Biochemist: How does an antibody grip a surface where acidic and basic side chains sit among hydrophobic ones? Our site is on an ABM domain-containing protein from Sphingomonadales.

The target is: MIILAGHLKTAPELVEDLAATLRGLVEPTLKEDGCLNYHFAIYDPAAGTVLVFERWRDEAALATHLAQPAVTAVLGGWAERIDVSGVRKFDASNERGFMD

The starting Fv is: VH: EVQLVQSGAEVKKPGASVKVSCKASGYDIAYYGTHWVRQAPGQGLEWIGGINLAFGRIIYRRKFQGRVTMTADTSTSTVYMELSSLRSEDTAVYYCARSEFGSFAYWGQGTLVTVSS VL: DVQVTQSPSSLSASVGDRVTITCRSSQSVNRGKGKNSLSWYLHKPGKAPQLLIYEIAFRASGVPDRFSGSGSGTDFTLTISSLQPEDFATYYCMQFDGSIATFGQGTKVEIK

Structure prediction before any mutation:
């Protein structure tokens, strides 16, 4: 299982526009094979940050998602306007309840 | 602080190549676009191309396609622009710039490239 | 190819004057809509260009309040409300579609 977690950063003046753009991807992405979670939330608007949390069954599912035309269009349009260094990718196993 | 420091001035003959370096400090070049812009004597600013490793993108203005190559070495935090088949009209000051928020907020000091016989 | 045209090509002004420079892009630019952005730069001989305005209307860090940007669609304006001695320079707008950047031809602001 693949987890993407962290934050995207843009100009504070653009954070609402970024969030609106990402919102447009949520419904279609949740229907993709291998998408387990796909969530974005404005975190600190003064710092221009948007929280990212995604879970994917495997690398192949994530790769298929990143190749979607709608996703490549959003990434292409924002490539020079966002800092992605705060989003980290993890391999994960042994999923269980946090109280277990 | 963000800084871009370019290699020194170069004098070249027509038909040669030049490779200009842009050493970055204060950030990781893997996560930001680096763009090259030139100004020939008496002319305006002209964008040449850009490289963005985070998105796997290297794009050149059509007029330079086939003569320009942009590369990056993340281990030395350095971006390179190589321009081949030089002509006298390629005489210019060449700048590297880091993109931020859809614009070029940080610039190198410029590198004069003179092409003369 | 995107074309970006500035007007005027040059102007003469005195300290304290209001200066207006216009930029027209052959592609539509709307902040946060689509991939296109527009920015303004100041350039003096022997120095690197300086970012003044990003995303049509927002001042870059450290840029004085006398600089303002506006516009939408294909037409954009840089205004200097009260010209200062350090403002005599060449000004450029730049359209950027997320891939290709295109500068206007420049507007030289000279002392009258």
């Amino acid at each position: 299982m693949i987890i993407l977690a962290g934050h995207l950063k843009t100009a504070p003046e653009l954070v609402e526009d970024l969030a609106a753009t990402l919102r447009g991807l949520v419904e279609p992405t949740l229907k993709e094979d291998g998408c387990l979670n796909y969530h974005f939330a404005i975190y600190d608007p003064a710092a221009g940050t948007v929280l990212v949390f995604e879970r994917w069954r495997d690398e192949a599912a994530l790769a298929t998602h990143l190749a979607q035309p709608a996703v490549t269009a959003v990434l292409g349009g924002w490539a020079e306007r966002i800092d992605v260094s705060g989003v980290r990718k993890f391999d994960a196993s042994n999923e269980r309840g946090f109280m277990d | 602080e963000v800084q871009l420091v370019q290699s020194g001035a170069e004098v070249k003959k027509p038909g040669a190549s030049v490779k200009v370096s842009c050493k970055a400090s204060g950030y990781d070049i893997a996560y930001y676009g680096t763009h090259w812009v030139r100004q020939a004597p008496g002319q305006g600013l002209e964008w040449i191309g850009g490289i963005n490793l985070a998105f796997g993108r290297i794009i050149y203005r059509r007029k330079f396609q086939g003569r320009v190559t942009m590369t990056a070495d993340t281990s030395t935090s350095t971006v390179y622009m190589e321009l081949s088949s030089l002509r006298s009209e390629d005489t210019a000051v060449y700048y590297c710039a880091r993109s931020e928020f859809g614009s070029f907020a940080y610039w190198g000091q410029g590198t004069l490239v003179t092409v003369s016989s | 190819d995107v074309q970006v045209t500035q007007s005027p090509s040059s102007l003469s002004a005195s300290v304290g004057d209001r200066v207006t420079i216009t930029c027209r892009s052959s592609q539509s630019v709307n902040r946060g809509k689509g991939k296109n952005s527009l920015s303004w730069y100041l350039h003096k001989p022997g120095k690197a260009p300086q970012l003044l305005i990003y995303e049509i209307a927002f001042r870059a860090s450290g840029v004085p309040d006398r600089f303002s940007g506006s516009g939408s669609g294909t037409d954009f304006t840089l205004t200097i409300s009260s010209l200062q001695p350090e403002d005599f320079a060449t000004y450029y707008c730049m359209q950027f579609d997320g891939s290709i950047a295109t500068f206007g031809q420049g507007t030289k602001v000279e002392i009258k």

Structural biologist: It must cover the nonpolar parts while offering partners to any charges it buries. Every verdict on binding here comes from a prediction about the interface, and the structures too are computed, not measured. Numbering is sequential along each chain; HC and LC mark the antibody's heavy and light chains, and unmarked residues are the target's.

Biochemist: What about leucine in place of HC Phe101 and aspartate in place of HC Gly102? Both CDR-H3 residues make backbone hydrogen bonds with Glu80, and the ring touches Thr10 and Ala11.

Structural biologist: The modelled interface deteriorates sharply. No reliable pose emerges to explain why.

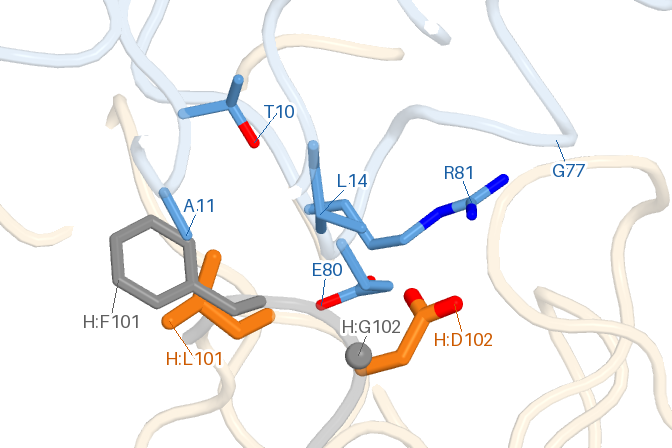
HC Leu101 and HC Asp102 near Thr10, Ala11 and Glu80, with old side chains gray, new ones orange and target residues blue. These views use one predicted model apiece and draw its polar contacts as dashes; a bond that most other predictions lack is treated as absent in the text.

Biochemist: And that aspartate with serine in place of LC Lys35, which touches Gly77?

Structural biologist: This design underperforms in silico. Serine keeps that contact and aspartate forms a salt bridge with Arg81, perhaps too little to repay burying a charge.

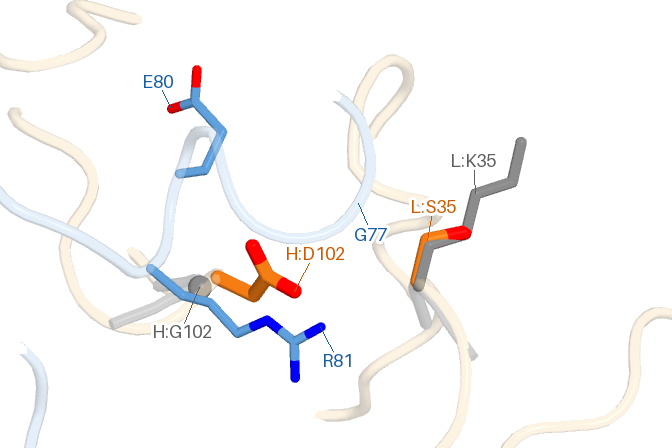
HC Asp102 and LC Ser35 near Gly77, Glu80 and Arg81.

Biochemist: Suppose we put valine in place of HC Phe101 and asparagine in place of HC Ser99, which hydrogen-bonds to Glu80?

Structural biologist: That is expected to reduce affinity. Asparagine still bonds to Glu80, while valine trades Thr10 for Leu14; losing the ring may be the cost.

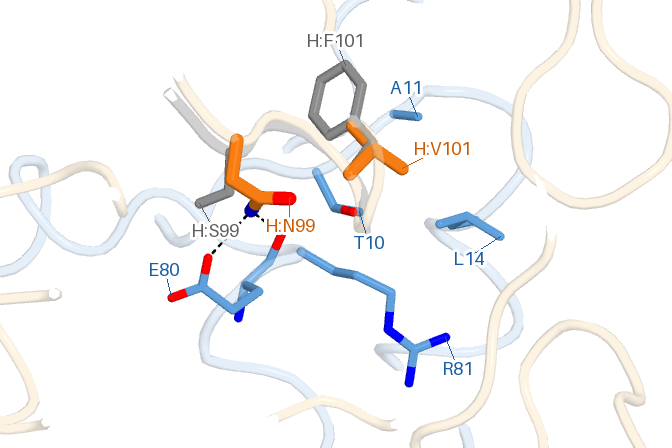
HC Val101 and HC Asn99 near Thr10, Leu14 and Glu80.

Biochemist: In CDR-H1, how about leucine in place of HC Tyr31, which lies against Val84 and Ser85, and alanine in place of HC Gly33, which grazes Glu80?

Structural biologist: We expect a weaker binder. Alanine adds little contact, and leucine misses Val84, probably lacking the reach.

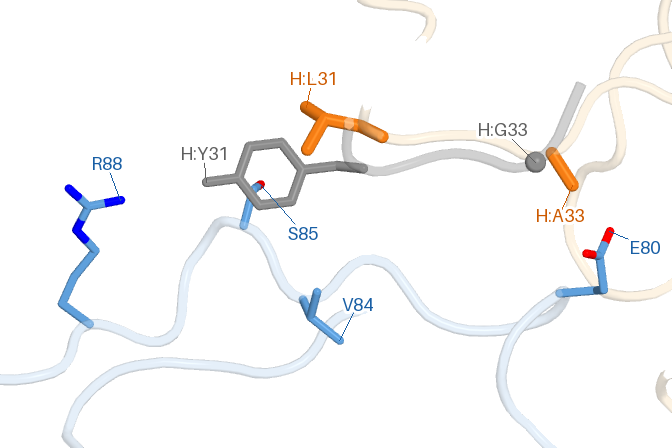
HC Leu31 and HC Ala33 near Glu80, Val84 and Ser85.

Biochemist: What if aspartate in place of HC Gly102 accompanies asparagine in place of LC Phe96, another Glu80 contact?

Structural biologist: Predicted affinity falls steeply, with no trustworthy pose. Every design containing this aspartate fares worse, suggesting that glycine suits the spot.

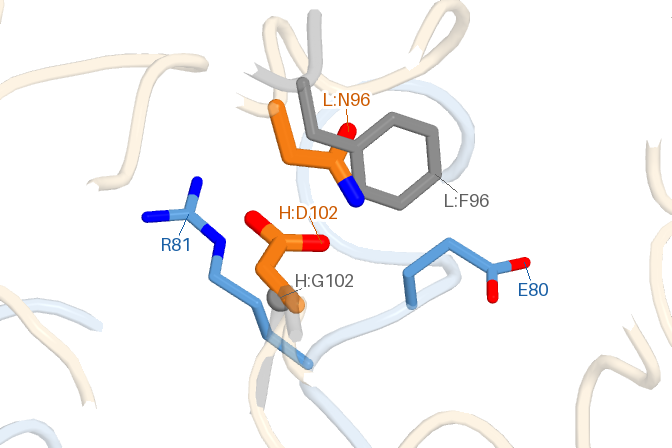
HC Asp102 and LC Asn96 near Glu80 and Arg81.

Biochemist: And tryptophan in place of HC Phe101, beside Thr10 and Ala11, with serine in place of LC Lys33, which has no lasting contact?

Structural biologist: The modelled interface improves, making this the parent. Tryptophan spans Lys9, Thr10, Ala11, Arg81 and Ile82, while serine only brushes Trp78. The larger ring bridging two target loops is the likely reason, though neither substitution appears alone.

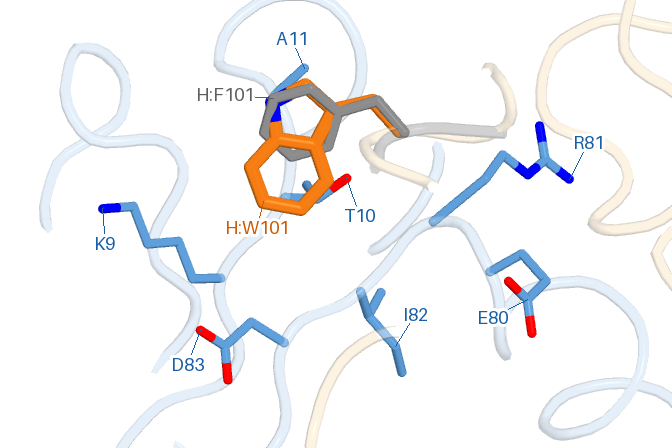
HC Trp101 among Lys9, Thr10, Ala11, Arg81 and Ile82.

Biochemist: Then threonine in place of that HC Trp101, with glutamine in place of LC Lys35, now skimming Gly77 and Arg81?

Structural biologist: It underperforms badly in silico. The pose is uncertain, but threonine presumably cannot span both loops.

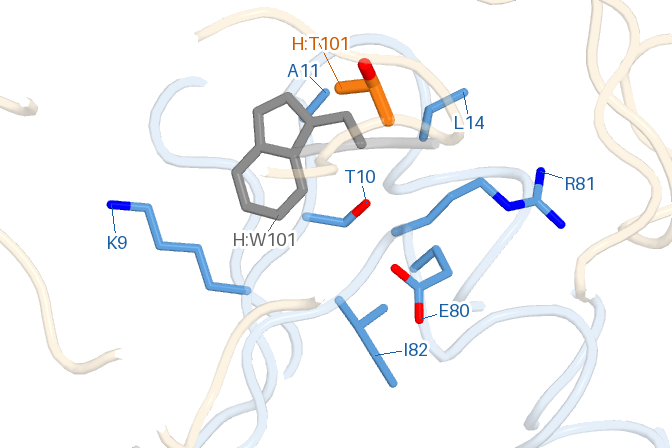
HC Thr101 near Lys9, Ala11, Arg81 and Ile82.

Biochemist: HC Phe55 covers Leu75, Ala79, Ile82 and Val84; LC Glu55 touches Leu14 and pairs with Arg81. What about valine in place of the former and tyrosine in place of the latter?

Structural biologist: The modelled interface deteriorates. Valine loses Ile82 and Val84, and tyrosine keeps both neighbours without the salt bridge. Either loss could matter.

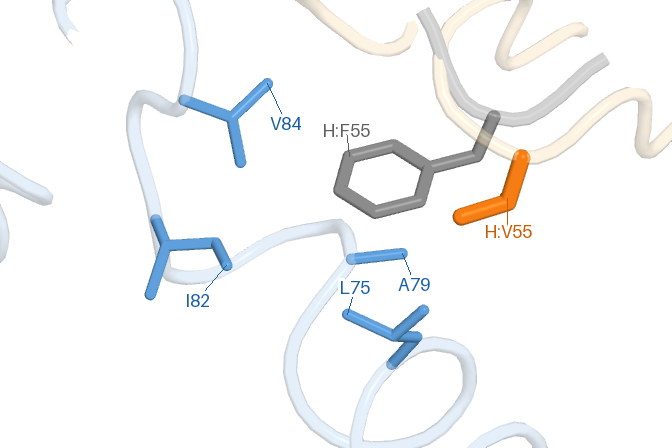
HC Val55 near Leu75, Ala79, Ile82 and Val84.

Biochemist: How about lysine in place of HC Tyr32, which hydrogen-bonds to Asp83, and serine in place of HC Gly33, beside Glu80?

Structural biologist: Predicted affinity is essentially unchanged, so the parent stays. Lysine makes a salt bridge with Asp83 and serine bonds to Glu80, but shedding water may offset those gains.

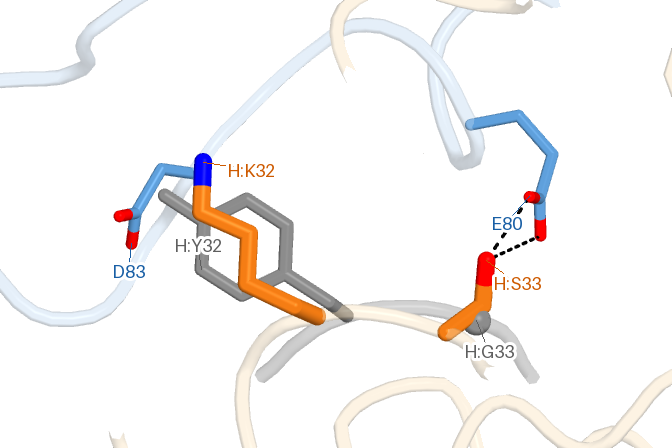
HC Lys32 and HC Ser33 near Glu80 and Asp83.

Biochemist: What of tryptophan in place of LC Tyr54, a framework residue hydrogen-bonded to Glu13, and tyrosine in place of LC Gly98, which hardly reaches Gly76 and Glu80?

Structural biologist: Together they are expected to enhance affinity, and both carry forward. Tryptophan covers Ala11, Glu13 and Leu14, tyrosine meets Ala73, Gly76 and Gly77, and LC Ser99 gains a bond to Glu80. Broader packing probably helps.

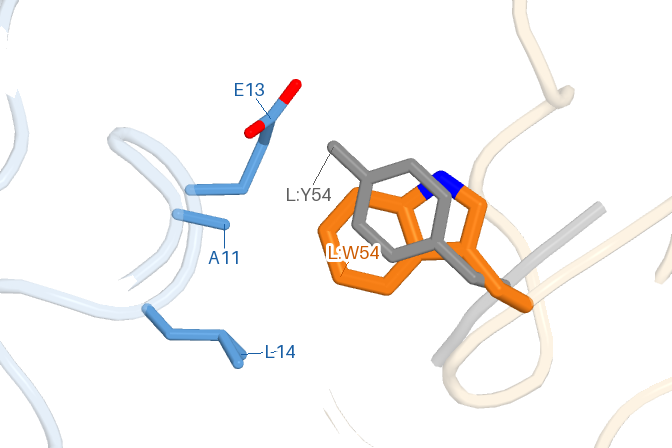
HC-paired light chain substitution LC Trp54 near Ala11, Glu13 and Leu14.

Biochemist: And arginine in place of both that LC Ser99 and HC Tyr32, the partner of Asp83?

Structural biologist: This design outperforms the parent in silico and replaces it. HC Arg32 forms a salt bridge with Asp83, while LC Arg99 has no stable contact. Nearby, LC Tyr98 settles against Glu80 and HC Arg57 against Ala79. The charge pair may help, but the lysine design had one without benefit, so these rearrangements could matter too.

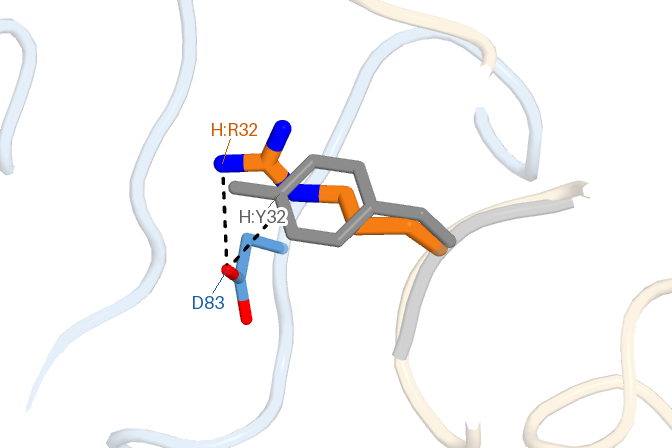
HC Arg32 beside Asp83.

Biochemist: What about tyrosine in place of the loop-spanning HC Trp101, with glycine in place of LC Tyr98, now against Glu80 and Arg81?

Structural biologist: A much weaker binder is expected. The smaller ring loses Lys9, Ile82 and Asp83, and glycine scarcely meets the target, so packing probably suffers at both positions.

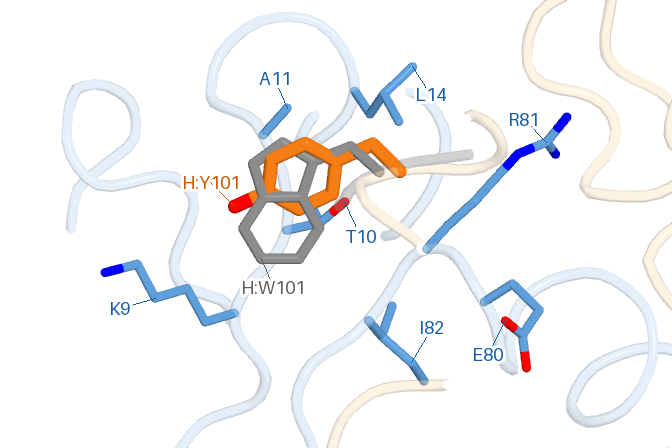
HC Tyr101 near Lys9, Thr10, Ala11, Arg81 and Ile82.

Biochemist: And glycine in place of HC Asn52, which hydrogen-bonds to Glu80 and the Ala79 backbone, with asparagine in place of LC Phe96, which rests on Glu80?

Structural biologist: The modelled interface deteriorates. Neither replacement holds a contact, likely leaving Glu80 less well enclosed.

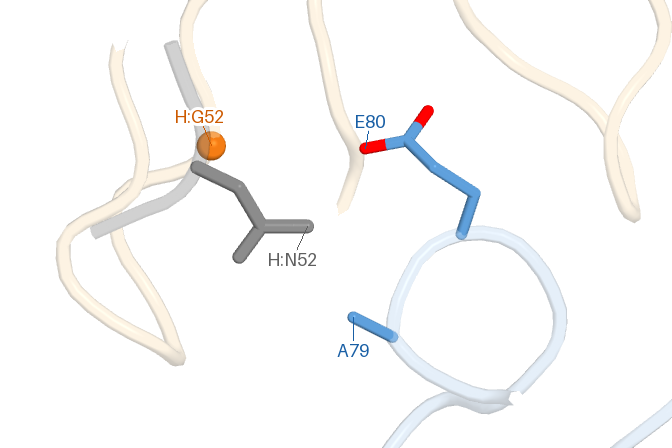
HC Gly52 near Ala79 and Glu80.

Biochemist: HC Ser99 now bonds to both the side chain and backbone of Glu80. What happens with histidine in its place, and alanine in place of LC Tyr98?

Structural biologist: Expected affinity drops. Histidine keeps only the backbone bond of the two, and alanine touches Gly77 instead of Glu80 and Arg81. Both changes may contribute.

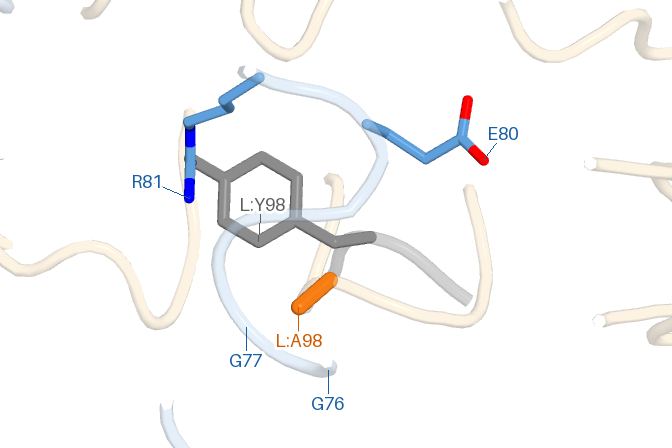
LC Ala98 near Gly77, Glu80 and Arg81.

Biochemist: How about aspartate in place of LC Tyr98, with leucine in place of LC Trp54, which covers Ala11, Glu13 and Leu14?

Structural biologist: In silico, it underperforms. Aspartate pairs with Arg81 and bonds to the Ala79 and Glu80 backbones, but leucine loses touch with the target. The polar gains apparently cannot replace the aromatic packing.

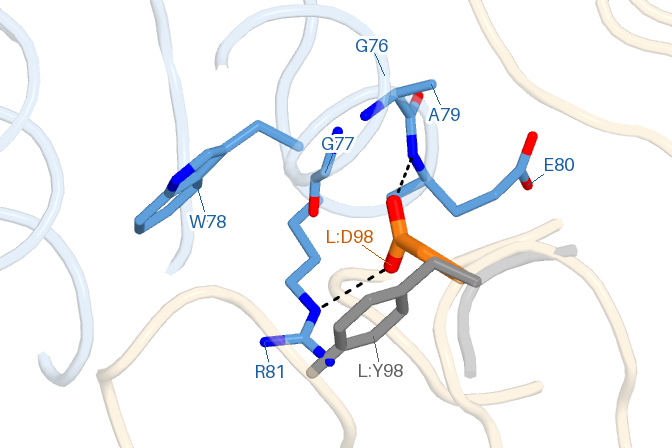
LC Asp98 near Ala79, Glu80 and Arg81.

Biochemist: And histidine in place of HC Tyr31, over Val84 and Ser85, with methionine in place of HC Asn52, bonded to Ala79 and Glu80?

Structural biologist: That pair is expected to reduce affinity. Histidine retains only Ser85, and methionine loses both hydrogen bonds, plausibly because its side chain has no donor.

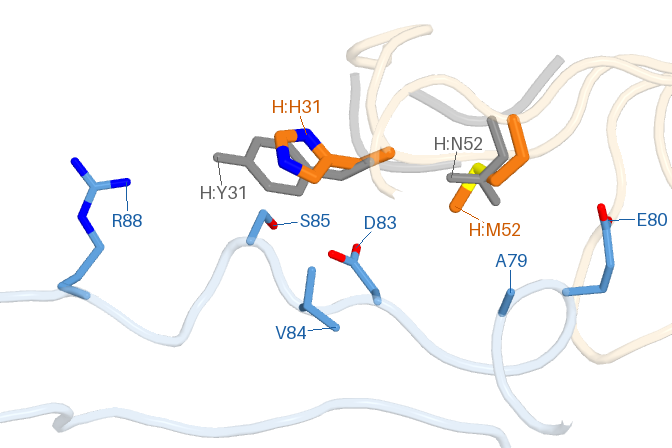
HC His31 and HC Met52 near Ala79, Glu80, Val84 and Ser85.

Biochemist: What about glycine in place of both HC Tyr31 and LC Tyr98, the rings on Val84 and Ser85 and on Glu80 and Arg81?

Structural biologist: The modelled interface deteriorates greatly. Only glancing contacts remain at either position, so lost packing is the likely cause, perhaps with looser loops.

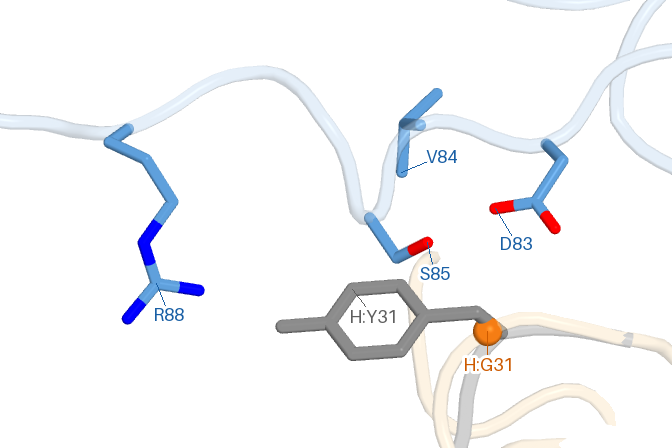
HC Gly31 near Asp83, Val84 and Ser85.

Biochemist: Which design is best overall?

Structural biologist: The one combining HC Arg32 and HC Trp101 with LC Ser33, LC Trp54, LC Tyr98 and LC Arg99. Its interface is confidently modelled, and it is expected to be a far stronger binder than the starting Fv.

Its sequence is: VH: EVQLVQSGAEVKKPGASVKVSCKASGYDIAYRGTHWVRQAPGQGLEWIGGINLAFGRIIYRRKFQGRVTMTADTSTSTVYMELSSLRSEDTAVYYCARSEWGSFAYWGQGTLVTVSS VL: DVQVTQSPSSLSASVGDRVTITCRSSQSVNRGSGKNSLSWYLHKPGKAPQLLIWEIAFRASGVPDRFSGSGSGTDFTLTISSLQPEDFATYYCMQFDYRIATFGQGTKVEIK

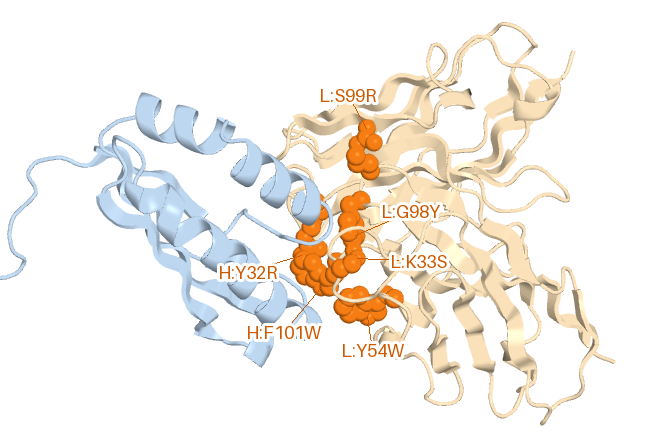
The whole final complex, with the target pale blue, the binder pale orange and substituted side chains as orange spheres.

Biochemist: So what does this target want from a binder?

Structural biologist: The predictions favor a polar cradle for Glu80 surrounded by large aromatics. HC His35, HC Asn52, HC Ser99 and the HC Gly102 backbone supply hydrogen bonds, with LC Phe96 and LC Tyr98 packed alongside. HC Trp101 bridges two loops, LC Trp54 covers the Leu14 region, HC Phe55 and HC Tyr31 cover the patch around Val84, and HC Arg32 offers Asp83 a positive charge.

Because substitutions come in pairs, individual roles remain inferences. Still, the predictions argue against shrinking those rings, removing Glu80's hydrogen-bond partners or putting aspartate in place of HC Gly102, and a new salt bridge is no guarantee of a better modelled interface.